Scientist: This site sets exposed aromatic side chains and lysines beside a cluster of aspartates. How does one small protein cover greasy surface while also satisfying those charges? The target is a VapC family toxin of a type II toxin-antitoxin system, from a Chlorobiales bacterium, and the design is an 85-residue minibinder.

Target sequence: MMLLDTNIFLEILLQQSKEALAKTFINSQKKGSLFLSNYSLDSIGLKLYWTKKMNLLDQFGYDLKAAEISLLTLGTDDLSTLASDLQKWKLDFDDAYQYTLAKKHGLDLVSFDTDFDKTDLKRIEPQ

Starting binder: NREENFSEPTKAMVRYFRRKEYKYLVKIENAEDGDFEENEAFVEGLLAEFEEAKELQPENEDLVAVLDELIEELEEAREEYRARQ

A model of the two together, with the target as the first chain:
Amino acid sequence: MMLLDTNIFLEILLQQSKEALAKTFINSQKKGSLFLSNYSLDSIGLKLYWTKKMNLLDQFGYDLKAAEISLLTLGTDDLSTLASDLQKWKLDFDDAYQYTLAKKHGLDLVSFDTDFDKTDLKRIEPQ
Amino acid sequence: NREENFSEPTKAMVRYFRRKEYKYLVKIENAEDGDFEENEAFVEGLLAEFEEAKELQPENEDLVAVLDELIEELEEAREEYRARQ
Repeated sequence: MMLLDTNIFLEILLQQSKEALAKTFINSQKKGSLFLSNYSLDSIGLKLYWTKKMNLLDQFGYDLKAAEISLLTLGTDDLSTLASDLQKWKLDFDDAYQYTLAKKHGLDLVSFDTDFDKTDLKRIEPQ
Repeated sequence: NREENFSEPTKAMVRYFRRKEYKYLVKIENAEDGDFEENEAFVEGLLAEFEEAKELQPENEDLVAVLDELIEELEEAREEYRARQ
């Protein structure tokens, strides 16, 4: 069970240099074993918006559904844990949100961002 | 605060870019030996991304003004980080 970080989706949607690695990784996973956060969805939507690529939003939604990638969000009961995790790991807020969400649900993180390596969260880099 | 009068889409974009800048500031604040090349690549990517946003949104004067400020702040932070190497 894994949480996909924002950069995994952006590599695919924007056809960046690691697109093939991200696609191959996702396609090798059991359906229903992958998740994204509400935070990542917001960031992806804004990136598509200001790059004038909102035409990709429907395809993104279709791809999430086809791969059975489920949306997760922190609730208000999680805010004390998030605040503690921010102080403990010296993460920026976005990374702390992803960390706290992954720990809450017992998920490993799939990300190209090495900043998580200072934490006790297992980071998986697509290869 | 001038940002209170921005349109809602402009406010959302400003939050997005401010979070990107903050991520760099945290990376260099917590940088260890061996992080320099990675952090330089990161800020170079951000500067390129912020310039692209200005090019794609030239009529959004409120966003462009914020992006100009953020670019200047990133360049200053990068120079300070380089100086302590």

Colleague: The structures and changes in binding described here are all predicted, not measured. The binder's first helix runs from the target's Tyr49 and Trp50 to its acidic patch around Asp92, and the second helix also meets Trp50. Each round alters the current lead, initially this starting design.

Scientist: First, p.Lys23His with p.Glu38Ser: good idea or bad idea for binding?

Colleague: Bad idea; predicted binding drops. The binder's Lys23, in helix 1, forms salt bridges with the target's Asp92, Asp95 and Asp113. Histidine, mostly uncharged, offers hydrogen bonds to Asp92 and Asp115 instead. In helix 2, Ser38 gives up glutamate's hydrogen bond to the target's Thr114. Either loss could matter.

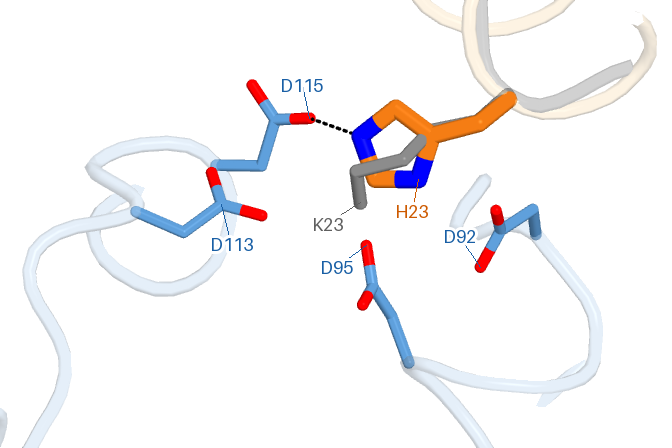
Binder p.Lys23His beside target Asp92, Asp95, Asp113 and Asp115, with the old side chain gray, the new one orange and target residues blue. The close-ups each come from a single predicted structure, whose polar contacts are dashed; the description keeps to bonds found in a majority of the models.

Scientist: With p.Ala12Trp and p.Glu52Phe, does the binder become less sticky?

Colleague: Yes, it is predicted to. Tryptophan at binder position 12 only grazes the target's Leu46, as alanine does, and Phe52 has less contact with the target's Trp50 than glutamate has. The added bulk finds no new grip.

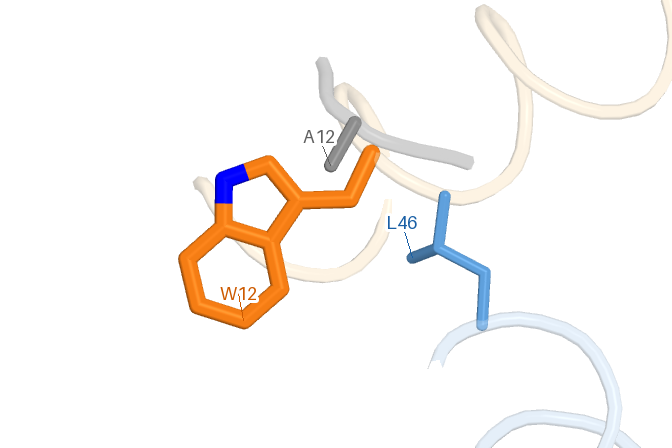
Binder p.Ala12Trp near target Leu46.

Scientist: Should p.Phe17Asp with p.Leu56Val be avoided?

Colleague: Yes, predicted binding falls sharply, and no reliable bound arrangement emerges. In the current lead, Phe17 and Leu56 rest against the target's Trp50 from different helices, with Leu56 also touching Thr51. Adding a charge and shortening a hydrophobic side chain plausibly spoils that greasy enclosure.

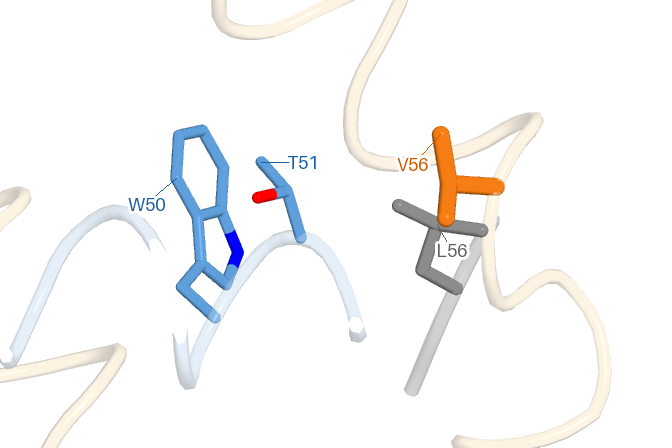
Binder p.Leu56Val near target Trp50 and Thr51.

Scientist: Is p.Ala12Phe with p.Phe17Tyr a good idea?

Colleague: A bad one: expected affinity drops steeply, and the binder's placement becomes uncertain. Tyrosine keeps the ring that meets the target's Trp50, but its hydroxyl needs room and a polar partner. That may be the trouble, though the new bulk near the target's Leu46 could also contribute.

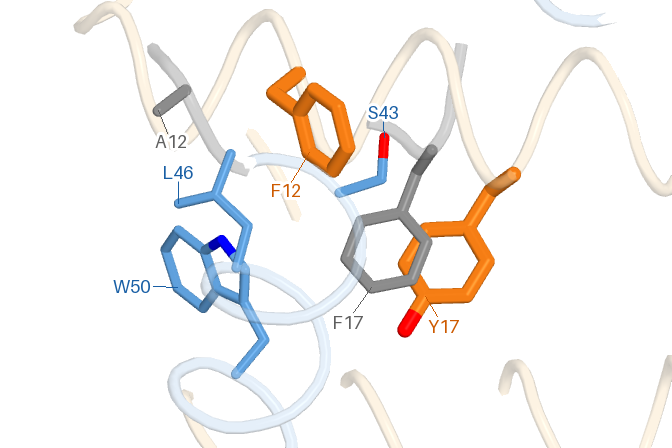
Binder p.Ala12Phe and p.Phe17Tyr with target Ser43, Leu46 and Trp50.

Scientist: Do p.Glu49Gln and p.Ala53Ser make it less sticky?

Colleague: Yes, far less in the prediction, with no trustworthy complex. Both binder residues sit in helix 2 against the target's Trp50, and Glu49 also pairs with the target's Lys47. Glutamine cannot keep that salt bridge, while serine brings a hydroxyl toward the ring.

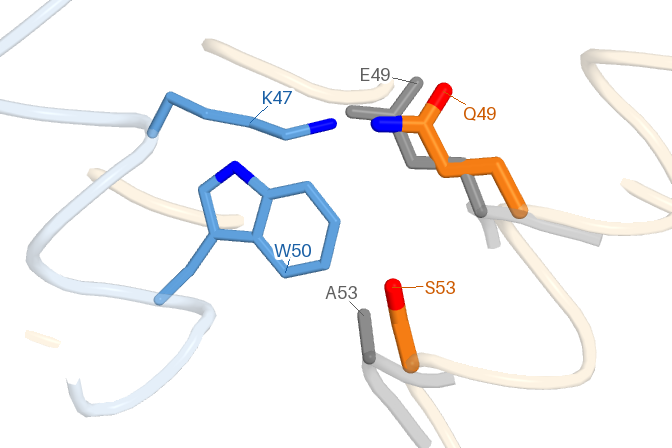
Binder p.Glu49Gln and p.Ala53Ser with target Lys47 and Trp50.

Scientist: Should we avoid p.Pro9Tyr with p.Glu52Phe?

Colleague: Yes, modelled binding collapses, leaving the docking in doubt. The binder's Pro9, early in helix 1, lies against the target's Tyr49. Phe52 caused no such collapse alongside Trp12, so I suspect the large tyrosine fits poorly where compact proline sits.

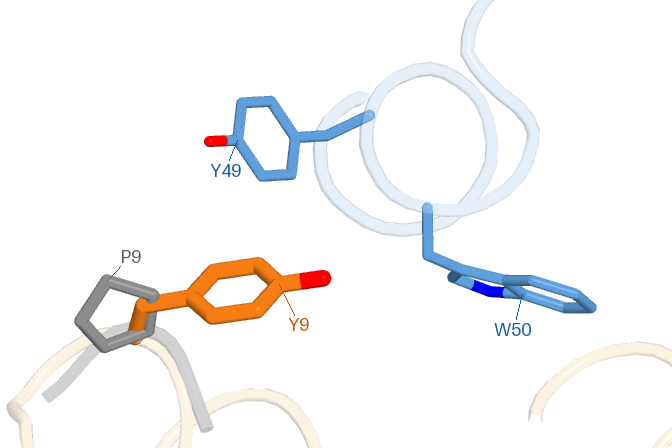
Binder p.Pro9Tyr near target Tyr49 and Trp50.

Scientist: What about p.Tyr22Phe with p.Ala53Val, good or bad?

Colleague: Bad; the predicted loss is large, and the binder finds no convincing position. Its Tyr22 normally leans on the target's Asp92, and phenylalanine removes a hydroxyl beside that acid. Branched valine may crowd the target's Trp50 and suits a helix less well than alanine. Their effects cannot be separated here.

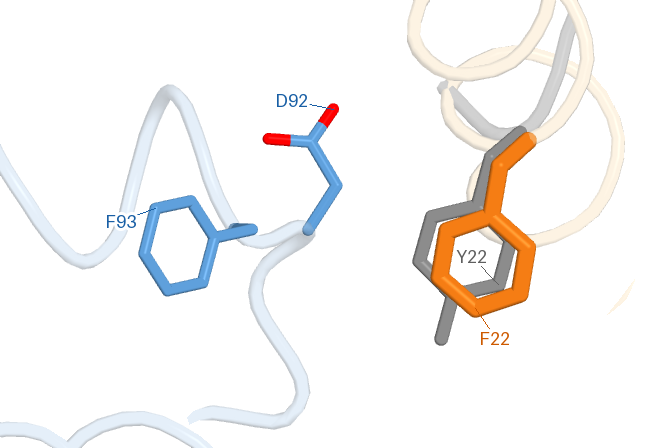
Binder p.Tyr22Phe near target Asp92 and Phe93.

Scientist: With p.Met13Glu and p.Asn30Ser, does stickiness fall?

Colleague: Yes, predicted affinity plunges, and the bound geometry is unclear. The binder's Met13 spans the target's Tyr49 and Trp50, where burying a carboxylate would probably be costly. Serine may also be too short to keep Asn30's hydrogen bond to the backbone of the target's Lys90.

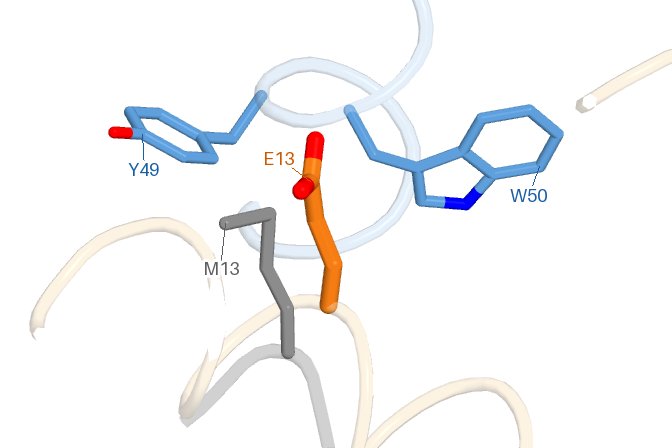
Binder p.Met13Glu near target Tyr49 and Trp50.

Scientist: Should p.Pro9Gly with p.Asn30Gln be avoided?

Colleague: Yes, computed binding weakens. The binder's Gln30 keeps the backbone hydrogen bond to the target's Lys90 and adds contact with that residue, but Gly9 loses hold of the target's Tyr49. Removing the proline ring seems the likelier cost.

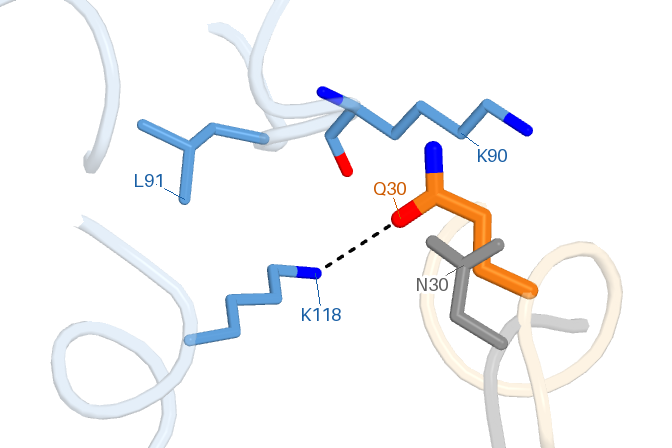
Binder p.Asn30Gln near target Lys90, Leu91 and Lys118.

Scientist: Good idea or bad, p.Glu49Gln with p.Ala53Leu?

Colleague: Bad idea; predicted binding is much weaker, without a dependable complex. Again the binder lacks the charge that pairs with the target's Lys47, and now a much larger side chain faces the target's Trp50. Serine, valine and leucine at position 53 all accompany steep losses, suggesting little room, although each comes with another substitution.

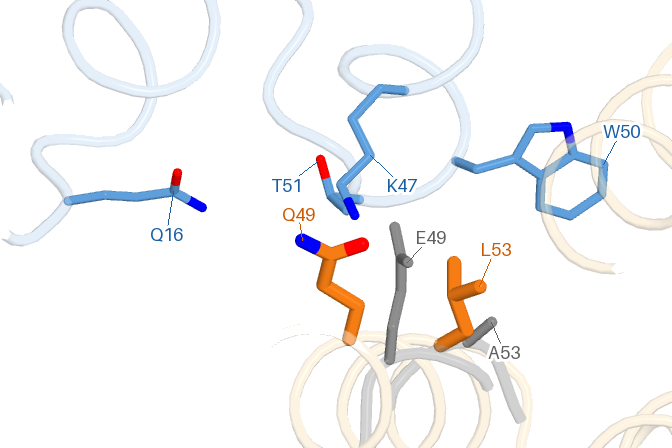
Binder p.Glu49Gln and p.Ala53Leu with target Gln16, Lys47, Trp50 and Thr51.

Scientist: Do p.Gln57Asn and p.Glu73Arg leave it less sticky?

Colleague: No, it is predicted to become stickier. In the loop after helix 2, the binder's Gln57 only brushes the target. The shorter asparagine hydrogen-bonds to the target's Trp50 backbone and to Lys52, although binder Leu56 loses its backbone bond to Lys52. Position 73, in helix 3, makes no lasting contact either way, so Asn57 is the likelier contributor. Both substitutions enter the current lead.

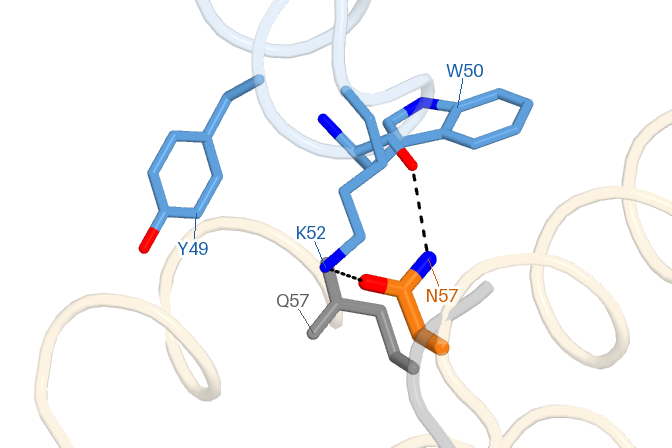
Binder p.Gln57Asn near target Tyr49, Trp50 and Lys52.

Scientist: Should p.Glu38Arg with p.Asn57Glu be avoided?

Colleague: Yes, expected binding drops. The binder's Arg38 keeps the hydrogen bond to the target's Thr114 and removes a repulsion with Asp115, yet binder Lys23 loses its bridges to Asp113 and Asp115. Glu57 trades asparagine's hydrogen bonds for a salt bridge with the target's Lys52. Matching charges locally is apparently not enough.

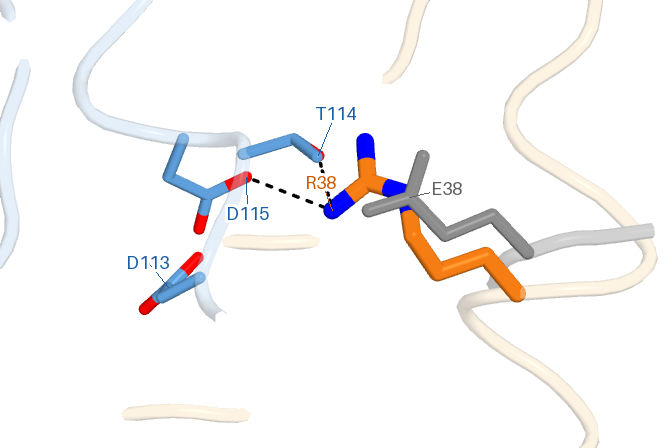
Binder p.Glu38Arg near target Asp113, Thr114 and Asp115.

Scientist: Is p.Lys23Tyr with p.Glu49Tyr good or bad for binding?

Colleague: Bad; predicted affinity falls a long way, and the docking is unreliable. The binder gives up both the positive charge facing the target's aspartates and the negative charge facing its Lys47. Neutral rings cannot replace those salt bridges.

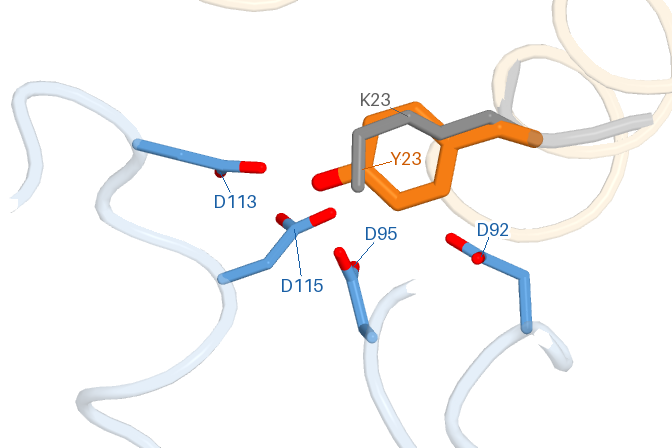
Binder p.Lys23Tyr, laid onto the earlier design's pose, with target Asp92, Asp95, Asp113 and Asp115.

Scientist: With p.Lys27Arg and p.Ala53Gly, is the binder less sticky?

Colleague: No, modelled binding strengthens. Binder position 27, in helix 1, switches its salt bridge from the target's Asp115 to Asp113. Binder Lys23 lets go of both, keeping Asp92 and Asp95, and binder Arg19 gains contact with the target's Tyr39. Gly53 touches the target's Trp50 only lightly, perhaps easing a tight fit. Neither substitution can claim the gain alone, and both join the current lead.

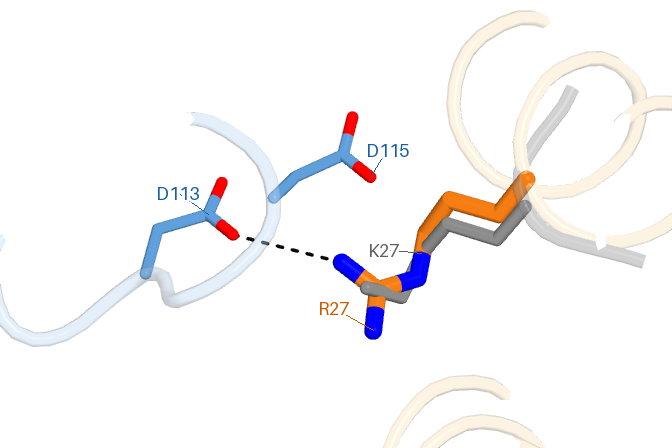
Binder p.Lys27Arg near target Asp113 and Asp115.

Scientist: Should we avoid p.Phe17Tyr with p.Arg19Tyr?

Colleague: Yes, there is a large predicted drop and no credible bound arrangement. The binder's Arg19 lies along the target's Tyr39 and pairs with Asp42, a charge pairing tyrosine cannot make. Tyr17 also features in a steep loss again, adding to the suspicion that the target's Trp50 prefers an entirely nonpolar ring there.

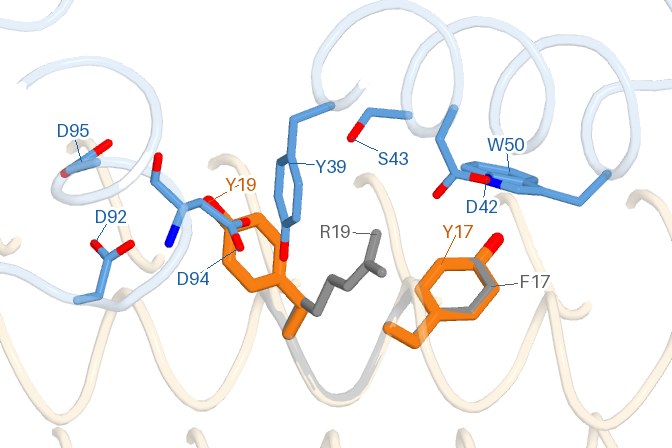
Binder p.Arg19Tyr and p.Phe17Tyr, laid onto the earlier design's pose, with target Tyr39, Asp42, Ser43, Trp50, Asp92, Asp94 and Asp95.

Scientist: And p.Ala41Glu with p.Asn57Gln, good idea or bad?

Colleague: Bad idea; computed binding declines. Binder position 41, in helix 2, stays clear of the target. Gln57 keeps the bond to the target's Trp50 backbone but misses Lys52, which binder Leu56 picks up again. Binder Arg19 also loses contact with the target's Tyr39. This fits the inference that asparagine's length suits the loop.

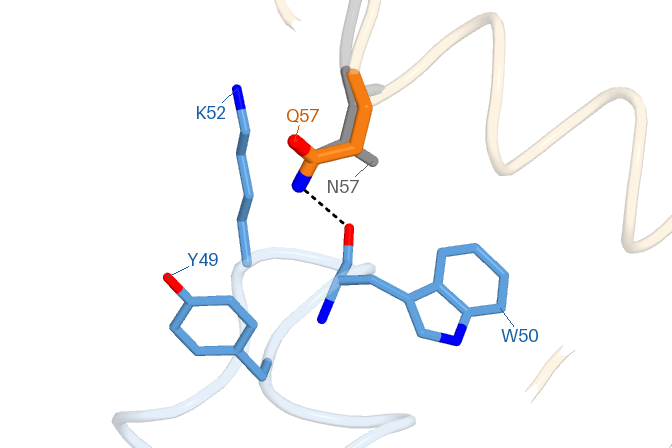
Binder p.Asn57Gln near target Tyr49, Trp50 and Lys52.

Scientist: On this current lead, do p.Pro9Gly and p.Asn30Gln reduce stickiness?

Colleague: Yes, the prediction is again weaker. The binder's Gly9 scarcely reaches the target's Tyr49, and Gln30 merely matches what asparagine already does at the target's Lys90. Binder Arg27 also shifts from the target's Asp113 to Asp115. Nothing visibly compensates for the missing proline.

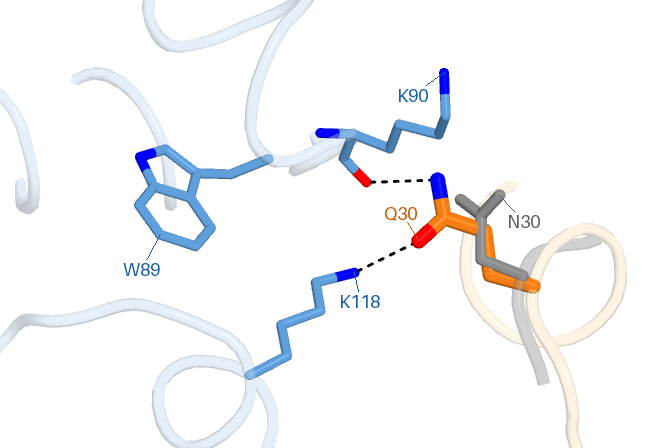
Binder p.Asn30Gln near target Trp89, Lys90 and Lys118.

Scientist: Should p.Pro9Gly with p.Lys23Gly be avoided?

Colleague: Yes, predicted binding drops. Contact with the target's Tyr49 fades, the salt bridges to its Asp92 and Asp95 disappear, and binder Tyr22 comes away from Asp92. Glycine's flexibility may also loosen helix 1.

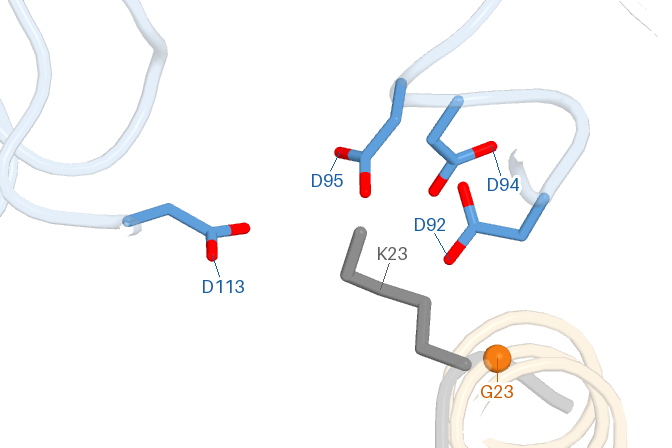
Binder p.Lys23Gly near target Asp92, Asp94, Asp95 and Asp113.

Scientist: Is p.Glu49His with p.Asn57Glu a good idea?

Colleague: No, expected affinity drops heavily, and the complex is uncertain. Histidine cannot supply the negative charge facing the target's Lys47. Glu57 accompanies a smaller loss when paired with Arg38, which points toward binder position 49, where every replacement comes with a severe decline.

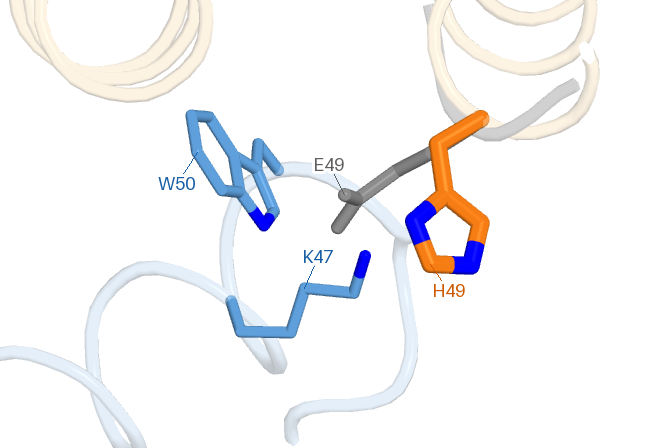
Binder p.Glu49His near target Lys47 and Trp50.

Scientist: Which design comes out best overall?

Colleague: The one carrying p.Lys27Arg, p.Ala53Gly, p.Gln57Asn and p.Glu73Arg. It is predicted to bind far better than the start, with a confidently modelled interface that also pairs binder Arg15 and Glu59 with the target's Asp42 and Lys52, respectively.

Final binder: NREENFSEPTKAMVRYFRRKEYKYLVRIENAEDGDFEENEAFVEGLLAEFEEGKELNPENEDLVAVLDELIERLEEAREEYRARQ

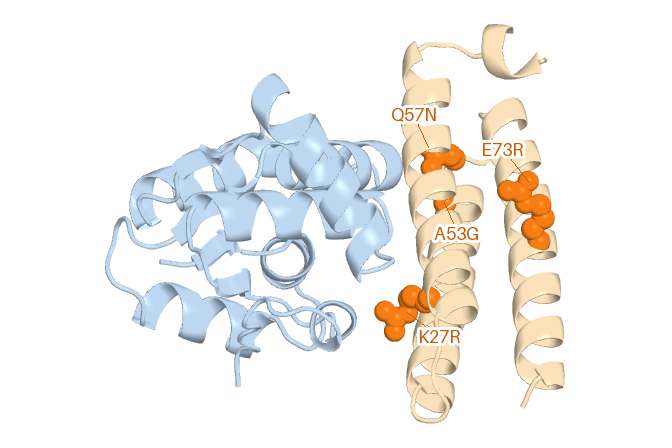
The whole final complex, with the target pale blue, the binder pale orange and side chains that differ from the start as orange spheres.

Scientist: So what does this target want from a binder?

Colleague: Since substitutions come in pairs, individual preferences are inferences. Around the target's Tyr49 and Trp50, the predictions favor a close hydrophobic fit from binder Pro9, Met13, Tyr16 and Phe17, with Leu56 alongside and minimal bulk at position 53.

They favor positive side chains at binder positions 19, 23 and 27, facing the target's Asp42, Asp92, Asp95 and Asp113, and glutamate at 49 facing its Lys47. At the edges, they favor short amides: binder Asn57 for the target's Trp50 backbone and Lys52, and binder Asn30 for its Lys90 backbone.

They argue against removing those charges, adding polar groups at binder positions 13 or 17, replacing Pro9, enlarging residue 53, or adding aromatic bulk at 12 and 52, where it finds little to hold.